The target, a PqqD family protein from a Bdellovibrionales bacterium, had the sequence: MWKQHKDVVTQENKEGAFLLHMQTGVYFGLDEVGKIIWSQLKNSCNTKDIYEFIASSYNIPIHQAKSDTLEFIQHLQENELIVEEL

The starting binder, a nanobody (VHH) of 120 residues, had the sequence: EVQLVESGGGLVQPGGSLRLSCTTSTSSFPKFNPGWYRQAPGKQRELVASIFNNGGTAYADSMKGRFTISRDNARNTVFLEMNNLTTEDTAVYYCNAVEFLGYYDPDNYWGQGTQVTVSS

Predicted starting complex, target first:
């Protein structure tokens, strides 16, 4: 299960979002799809629920949604933007 | 290329105040998220404050209540008002501006920095 890091500040706009990690001072930009995934992470969420939602929402093959979502989650984790929960 | 020019640094006594300004060369400034970072000798650069294009602000915990960030979009300028300064606030202060490009590595633009020295 993944959840947004408590020290990340989110600024949404019509094209996506900016994330600012208050401890690292680093900005991270999200496109429209990234913003949607990010909003799912406001509460604890597992990666399977995320990529199933994306596959359904964008009418793409589940394998592609899984690959794209796992890569995106890895980038969020590497930038300390999310934390793992039970 | 976006150019950022800081001003307002200098020498001040402990307990004193300074106001930093940063003026940008772009008419697109209202779309940017400007901010202030600082770097003391021998330390890594750290976030001080940011102001988003929607007007929301964020402050590093150690600066809360002493520092105020604001912006004037008509003048393409971001400000940092610093109060109750201590010797630990001595650093080069950098203006930063961040442009959203629709993916996770936004363009960052940096000024050359302005020295703030707090000494009795």
């Amino acid at each position: 299960m993944w959840k947004q890091h408590k020290d990340v500040v989110t600024q949404e706009n019509k094209e996506g979002a900016f994330l600012l990690h208050m401890q690292t001072g680093v900005y991270f930009g999200l496109d429209e799809v990234g913003k949607i995934i990010w909003s799912q992470l406001k509460n604890s969420c597992n990666t399977k629920d995320i990529y199933e939602f994306i596959a359904s929402s964008y009418n793409i093959p589940i394998h592609q949604a899984k690959s794209d979502t796992l890569e995106f989650i890895q980038h969020l984790q590497e930038n300390e933007l999310i934390v793992e929960e039970l | 290329e976006v150019q950022l020019v800081e001003s307002g640094g200098g020498l001040v006594q402990p307990g004193g105040s300074l106001r930093l300004s940063c003026t940008t060369s772009t008419s697109s400034f209202p779309k940017f998220n400007p901010g202030w970072y600082r770097q003391a000798p021998g330390k890594q650069r750290e976030l001080v404050a940011s102001i988003f294009n929607n007007g929301g602000t964020a402050y590093a915990d150690s600066m809360k209540g002493r520092f105020t960030i604001s912006r004037d979009n008509a003048r393409n300028t971001v400000f940092l008002e610093m109060n109750n300064l201590t010797t630990e606030d001595t650093a080069v202060y950098y203006c930063n501006a961040v442009e959203f490009l629709g993916y996770y590595d936004p363009d960052n633009y940096w000024g050359q920095g302005t020295q703030v020295t707090v000494s009795s």

The site centred on target strands bearing Val9, Gln11, Phe18, Leu20 and Tyr27 through Gly29. The binder's CDR2 contacted Val9, Gln11, Leu20, Met22 and Tyr27, while its CDR1 lay against Phe18 and Tyr27. Its CDR3 extended across Phe18 and Tyr27 to Phe28, Gly29 and the helical residue His75. Binder framework residues Tyr37 and Leu47 met target Gly25. Residues are numbered sequentially along each chain, not by an antibody scheme.

All structures and binding outcomes were computed, and none was measured. Each design was made by editing the best binder so far, termed the parent, and was compared with it.

The first design carried F100Y+Y103D in CDR3. Binder Phe100 had rested against target Glu15, Phe18 and Gly29, while Tyr103 grazed Gly29 and Leu30. In the model, the pair appeared to compromise binding, and the parent was kept. No reliable pose emerged. Both edits added polarity near hydrophobic target residues, a possible cost that could not be assigned to either one.

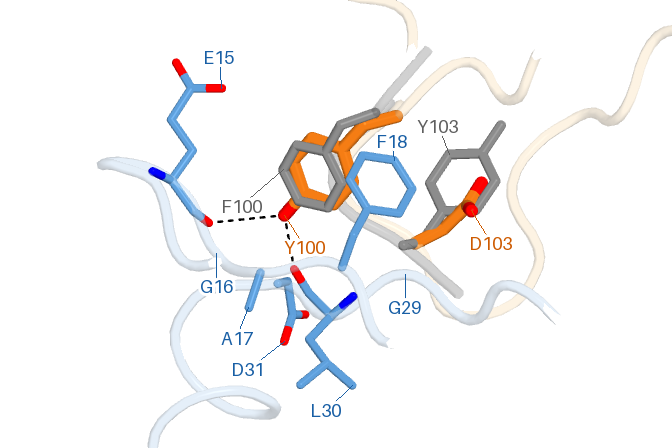
F100Y+Y103D near target Glu15, Phe18, Gly29 and Leu30, with old side chains in gray, new ones in orange and target residues in blue. Only one of the repeated predictions is pictured each time, with dashes for its possible hydrogen bonds; some don't hold up in repeat predictions, and the text doesn't count them.

Y104F removed the hydroxyl from a CDR3 tyrosine that contacted target Phe28 and His75 and shared a backbone hydrogen bond with Gly29. Predicted affinity improved greatly, and this design became the parent. Phe104 kept those interactions and also reached target Leu30, Leu76 and Asn79. Burying an unpaired hydroxyl is costly, so the bare ring probably settled better into this largely hydrophobic pocket between strand and helix.

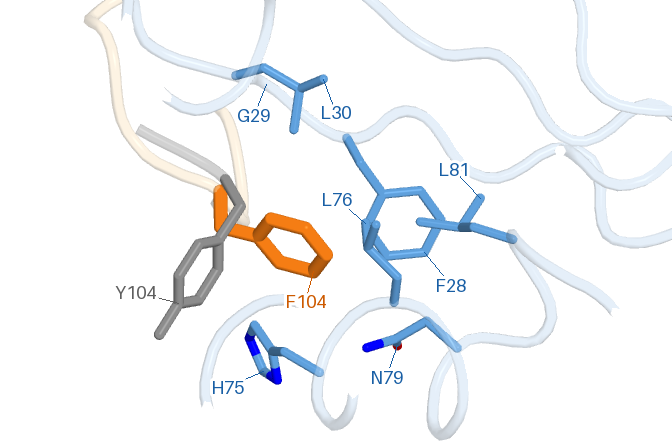
Y104F among target Phe28, Gly29, Leu30, His75, Leu76, Asn79 and Leu81.

D105E+P106L altered the adjacent CDR3 positions. Binder Asp105 had only brushed target Phe28, and Pro106 lay against Tyr27 and Phe28. Predicted binding suffered, and neither edit was retained. Glu105 found no lasting partner, while Leu106 kept the proline's contacts. Binder Tyr103 and Phe104 picked up target Phe72, but binder Phe52 lost Leu20. Removing the rigid proline may have let the loop shift unfavorably.

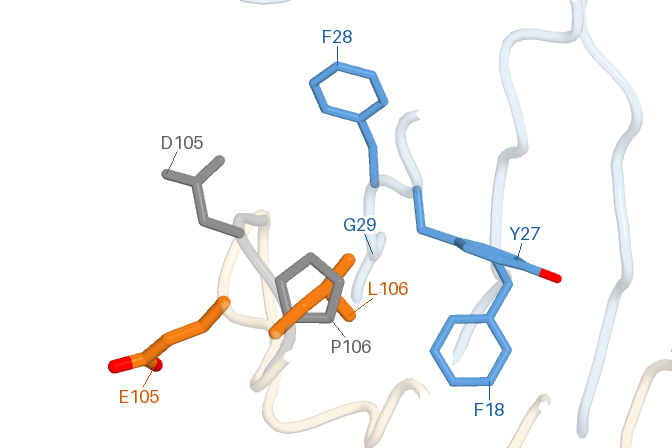
D105E+P106L beside target Phe18, Tyr27, Phe28 and Gly29.

N108P replaced a late CDR3 residue that had no persistent contact with the target. Benchmarked against the parent, the variant ranked far lower for predicted binding and was discarded. Pro108 also stayed clear of the target, and binder Phe104 gained target Phe72, so the contacts did not explain the loss. Proline restricts the backbone and lacks an amide hydrogen, which may have strained the base of the loop.

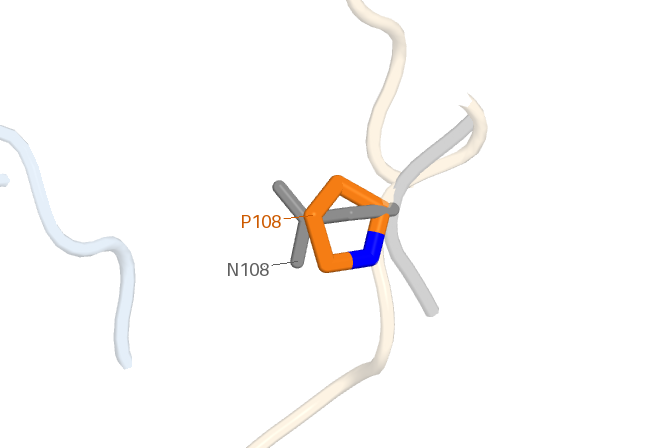
N108P, with no target residue near enough to be drawn.

N33Q+N54Y enlarged two asparagines. Asn33 in CDR1 had hydrogen-bonded to target Gln11 and touched Phe18 and Tyr27, whereas Asn54 in CDR2 only skimmed Gln11. The pair appeared to compromise predicted binding severely, and the parent stood. The complex could not be modelled with confidence. Crowding around target Gln11 was a plausible cause, although either edit could have been responsible.

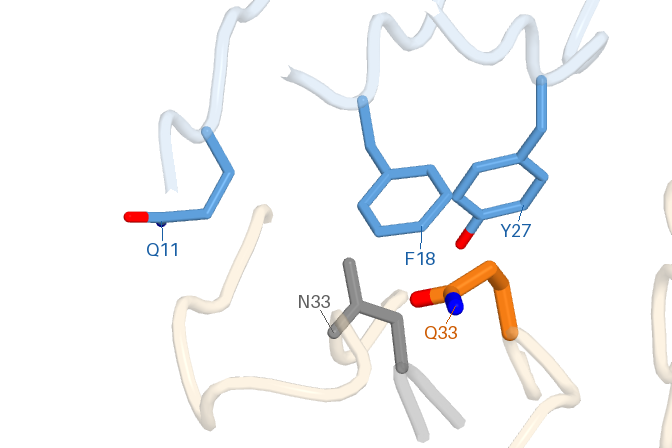
N33Q next to target Gln11, Phe18 and Tyr27.

P106L was then tested alone, removing the binder proline that lay on target Tyr27 and Phe28. In silico, affinity declined relative to the parent, which was kept. Leu106 held Tyr27 but lost Phe28, while binder Tyr103 gained target Leu30 and Asp31. Because predicted binding fell both here and in the earlier pair, where Phe28 contact survived, the proline's control of loop shape seemed a likelier explanation than that contact alone.

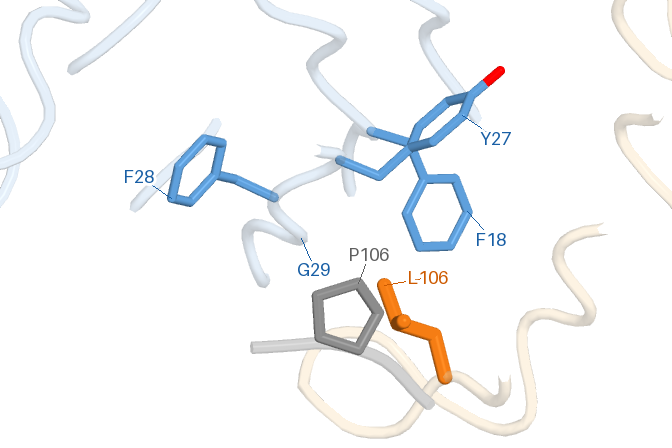
P106L beside target Phe18, Tyr27, Phe28 and Gly29.

F104L+D105L placed consecutive leucines in CDR3. Binder Phe104 had occupied the pocket formed by target Phe28, Leu30, His75, Leu76 and Asn79, with its backbone bonded to Gly29; Asp105 made marginal contact with Phe28. Modelled binding suffered badly, and the design was dropped. No dependable pose was obtained. Leucine is hydrophobic but lacks a broad, flat ring and may have filled the pocket poorly, though its effect was not separated from that of D105L.

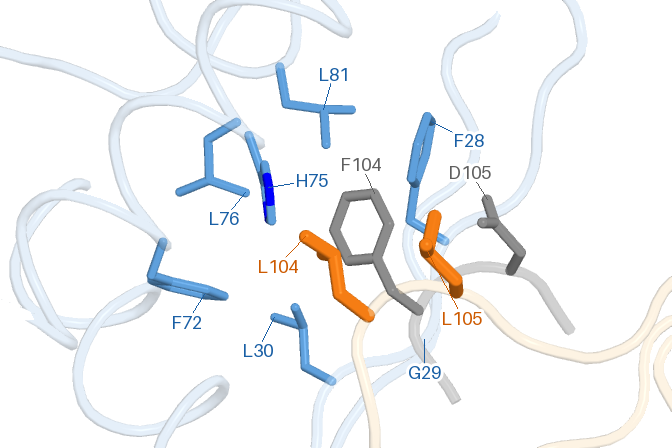
F104L+D105L near target Phe28, Leu30, Phe72, His75, Leu76 and Leu81.

S50N+G102E changed two small binder residues. Ser50 in CDR2 had lightly touched target Leu20 and Tyr27, and Gly102 in CDR3 had no stable partner. Compared with the parent, the variant ranked far lower for predicted binding and was set aside. Its placement on the target was uncertain. Asparagine may have been too large beside Tyr27, or the loop may have needed glycine's backbone freedom.

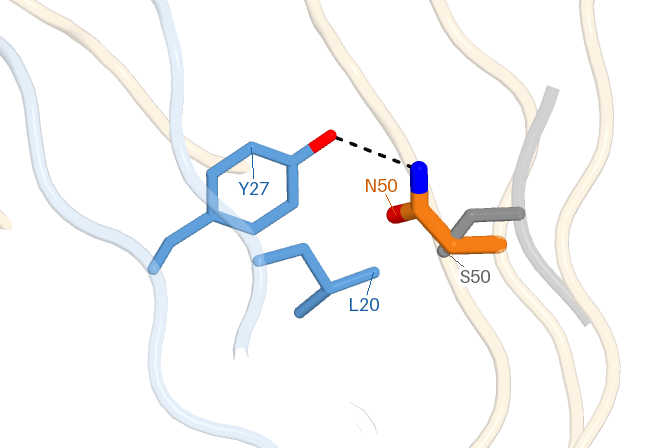
S50N next to target Leu20 and Tyr27.

P30S replaced a CDR1 proline that made no sustained contact with the target. The edit appeared to weaken binding in the model and was not carried forward. Ser30 likewise remained off the target, leaving no contact change to account for the result. The proline may have helped hold CDR1 in shape.

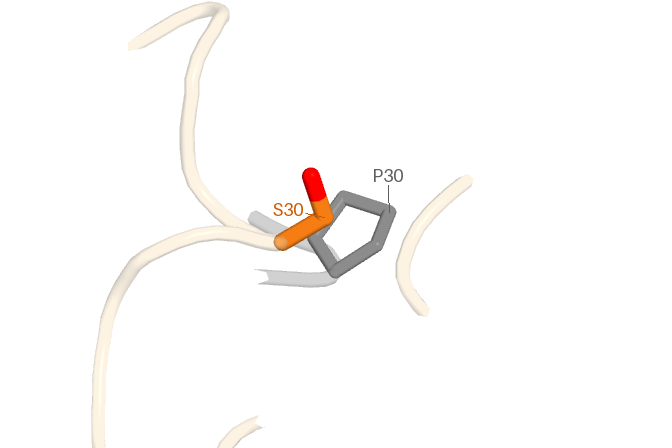
P30S, with no target residue within drawing range.

N33F+N53Y introduced aromatic rings into CDR1 and CDR2. Both binder asparagines had hydrogen-bonded to target Gln11, and Asn33 also contacted Phe18 and Tyr27. Computed affinity declined, so the parent was unchanged. Phe33 retained Phe18 and Tyr27, Tyr53 merely grazed Gln11, and binder Pro106 lost target Phe28. The rings evidently added bulk without new packing partners, and nothing replaced the lost hydrogen bonds to Gln11.

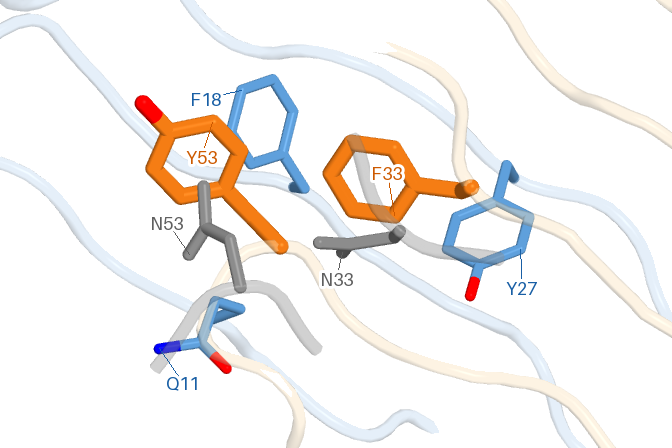
N33F+N53Y around target Gln11, Phe18 and Tyr27.

F104V put a short, branched side chain in place of the binder ring that spanned target Phe28, Leu30, His75, Leu76 and Asn79. Predicted binding suffered heavily, and the edit was rejected. Val104 held no stable contact, not even the backbone hydrogen bond to target Gly29. Binder Asn33 also lost target Phe18, and Pro106 lost Phe28. This single edit suggested that a ring in the pocket anchored the surrounding interface as well.

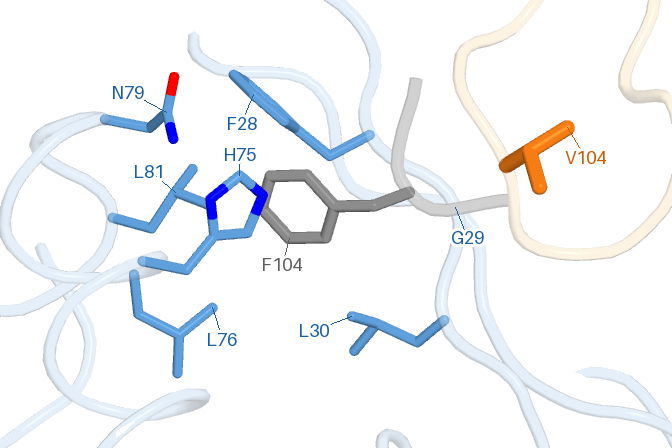
F104V facing target Phe28, Gly29, Leu30, His75, Leu76, Asn79 and Leu81.

F52Y+V98M altered two binder residues that contacted target Tyr27, from CDR2 and CDR3 respectively. Phe52 also covered target Val9, Gln11 and Leu20. Against the parent, the variant ranked much lower for predicted binding and was not pursued. The model gave no trustworthy arrangement of the complex. A hydroxyl on this mostly nonpolar patch, or a longer side chain crowding Tyr27, could have been the cause.

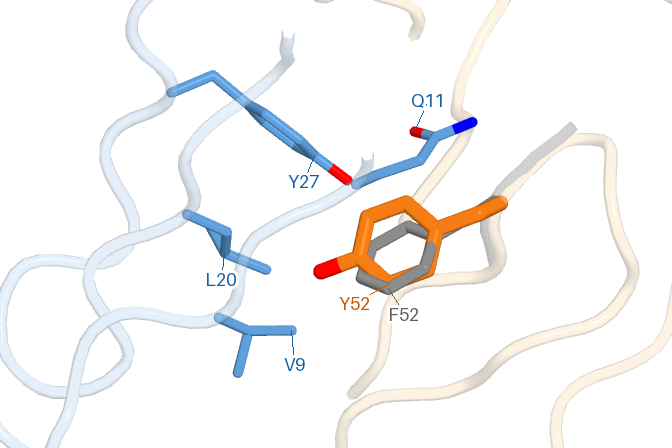
F52Y, laid onto the parent's pose, with target Val9, Gln11, Leu20 and Tyr27.

P34A+G56F changed a CDR1 proline and a CDR2 glycine, neither of which had engaged the target consistently. The pair appeared to boost predicted binding, and the design became the parent. The Ala34 backbone hydrogen-bonded to target Tyr27, and Phe56 lay against Val9 and Gln11. Binder Phe52 gained target Phe18, and Asn54 took over hydrogen bonding to Gln11 from Asn33 and Asn53. The freed backbone and the added ring were both plausible contributors, but neither was tested alone.

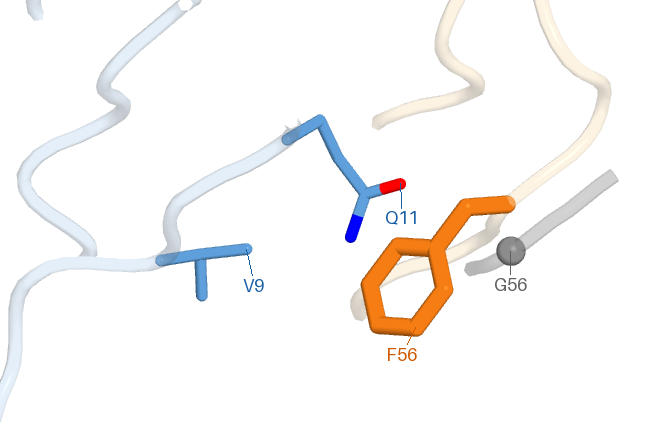
G56F beside target Val9 and Gln11.

F52M+F100L exchanged two binder rings for aliphatic side chains. Phe52 had contacted target Val9, Gln11, Phe18, Leu20 and Tyr27, and Phe100 had contacted Phe18, Gly29 and Leu30. In silico, affinity fell far below that of the parent, which was retained. Met52 kept only Val9 and Gln11, and Leu100 only Phe18. The Ala34 bond to target Tyr27 and the Phe56 contact with Gln11 also disappeared. Hydrogen bonds formed from binder Asn33 and Asn53 to target Gln11 and from Tyr103 to Gly29, but apparently could not offset the lost packing.

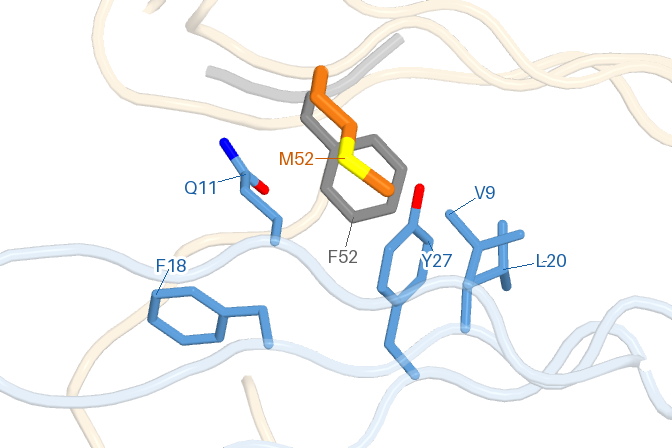
F52M over target Val9, Gln11, Phe18, Leu20 and Tyr27.

F52P+P106S added a proline to CDR2 and removed one from CDR3. Binder Phe52 had covered the strand surface from target Val9 to Tyr27, and Pro106 had rested on Tyr27 and Phe28. Predicted binding suffered severely, and both edits were discarded. No credible pose was found. The design gave up a central ring and changed the backbone constraints of both loops, so several causes were possible.

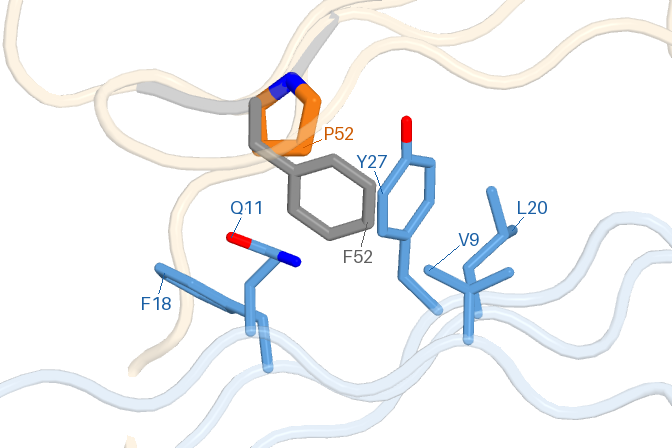
F52P, laid onto the parent's pose, with target Val9, Gln11, Phe18, Leu20 and Tyr27.

F52L changed only the binder ring that lay on target Val9, Gln11, Phe18, Leu20 and Tyr27. Benchmarked against the parent, the variant ranked far lower for predicted binding and was dropped. It too lacked a reliable pose. With no second edit involved, the result indicated that hydrophobicity alone was insufficient here, and that the patch probably required phenylalanine's flat, nonpolar shape.

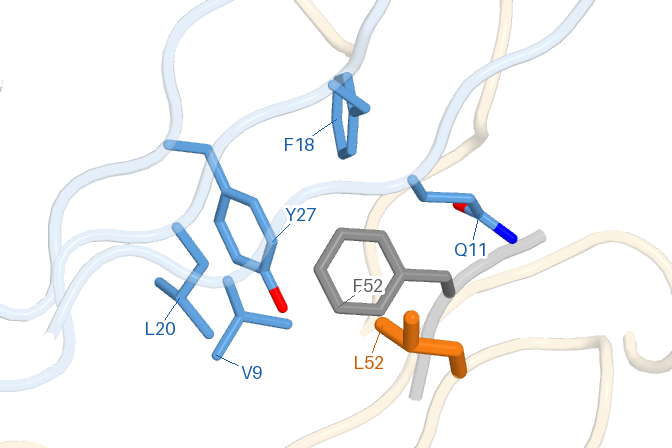
F52L over target Val9, Gln11, Phe18, Leu20 and Tyr27.

N33A+Y103G shortened two binder residues. Asn33 had contacted target Phe18 and Tyr27, while Tyr103 only brushed Gly29. In the model, the pair appeared to boost binding, and it was adopted as the parent. Ala33 touched only Tyr27, and Gly103 still brushed Gly29. Binder Phe100 gained target Tyr27, although the Ala34 backbone bond to that residue was lost. Removing bulk, together with an asparagine no longer bonded to Gln11, may have let CDR3 seat more closely; the individual contributions were unresolved.

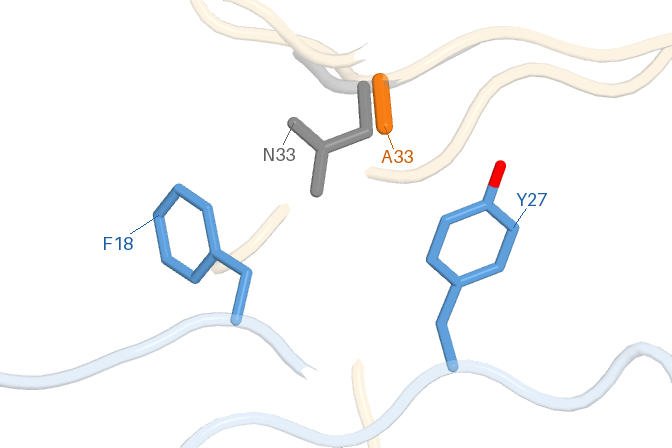
N33A next to target Phe18 and Tyr27.

F100I+F104Y altered two CDR3 rings. Binder Phe100 had contacted target Phe18 and Tyr27, and Phe104 by now reached Phe72 and Leu81 in addition to its earlier partners. Computed affinity declined relative to the parent, which remained in place. Ile100 kept only Phe18. Tyr104 preserved the backbone bond to Gly29 but packed against just Phe72 and His75, while binder Val98 and Pro106 gained target Phe18. The reduced pocket contact agreed with the earlier preference for phenylalanine, though F100I may also have contributed.

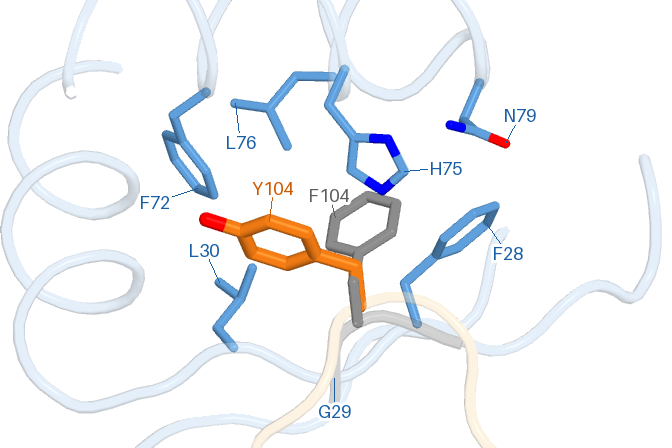
F104Y among target Phe28, Gly29, Leu30, Phe72, His75, Leu76 and Asn79.

D105I replaced the CDR3 aspartate that had skimmed target Phe28 with a hydrophobic residue. Predicted binding was essentially unaffected, and the parent was kept. Ile105 did pack against Phe28, but this added contact, probably at the rim of the interface, brought no evident benefit.

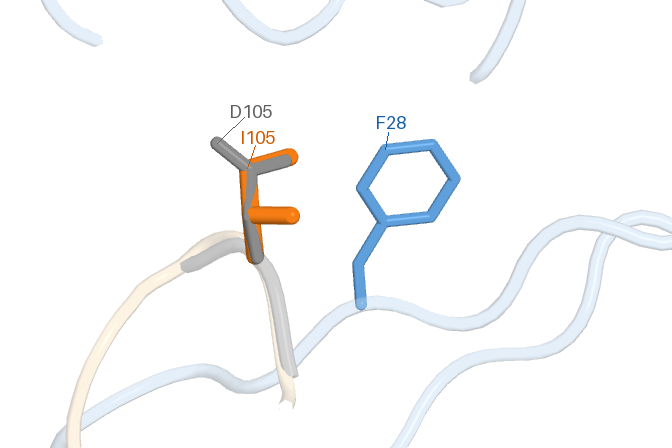
D105I beside target Phe28.

The best design overall combined N33A+P34A+G56F+Y103G+Y104F. It ranked far above the starting binder for predicted binding, and its interface was modelled with confidence. Its sequence was: EVQLVESGGGLVQPGGSLRLSCTTSTSSFPKFAAGWYRQAPGKQRELVASIFNNGFTAYADSMKGRFTISRDNARNTVFLEMNNLTTEDTAVYYCNAVEFLGGFDPDNYWGQGTQVTVSS

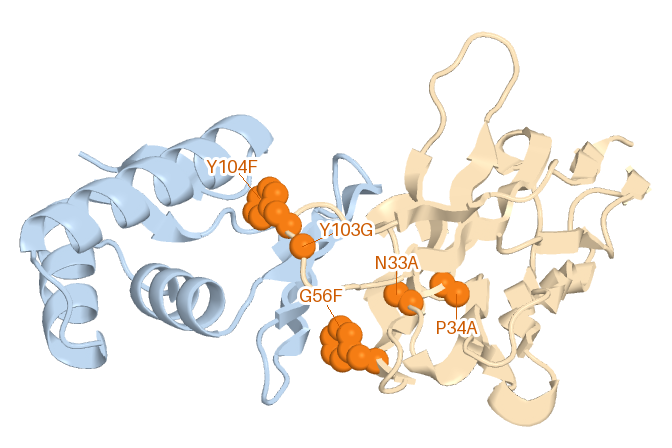
The final complex, with the target in pale blue, the binder in pale orange and side chains that differ from the start as orange spheres.

Overall, the predictions favored a binder anchored by phenylalanines at positions 104 and 52. Phe104 filled the pocket lined by target Phe28, Leu30, Phe72, His75, Leu76, Asn79 and Leu81 while its backbone bonded to Gly29. Phe52 covered target Val9, Gln11, Phe18, Leu20 and Tyr27. Every tested alternative at either position, whether aliphatic or hydroxyl-bearing, gave weaker predicted binding. Paired edits also favored rings at binder positions 56 and 100 and small residues at 33, 34 and 103. Hydrogen bonds from binder Tyr37, Ser50 and Asn54 to target Gly25, Tyr27 and Gln11, respectively, supported this hydrophobic core.

The predictions argued against replacing binder Pro30 or Pro106, introducing proline at 108 and, less certainly, enlarging residues 33, 50, 53 or 54. Extra hydrophobic contact at binder position 105 offered no predicted gain, so the target appeared to reward well-fitted rings on suitably shaped loops more than added nonpolar surface.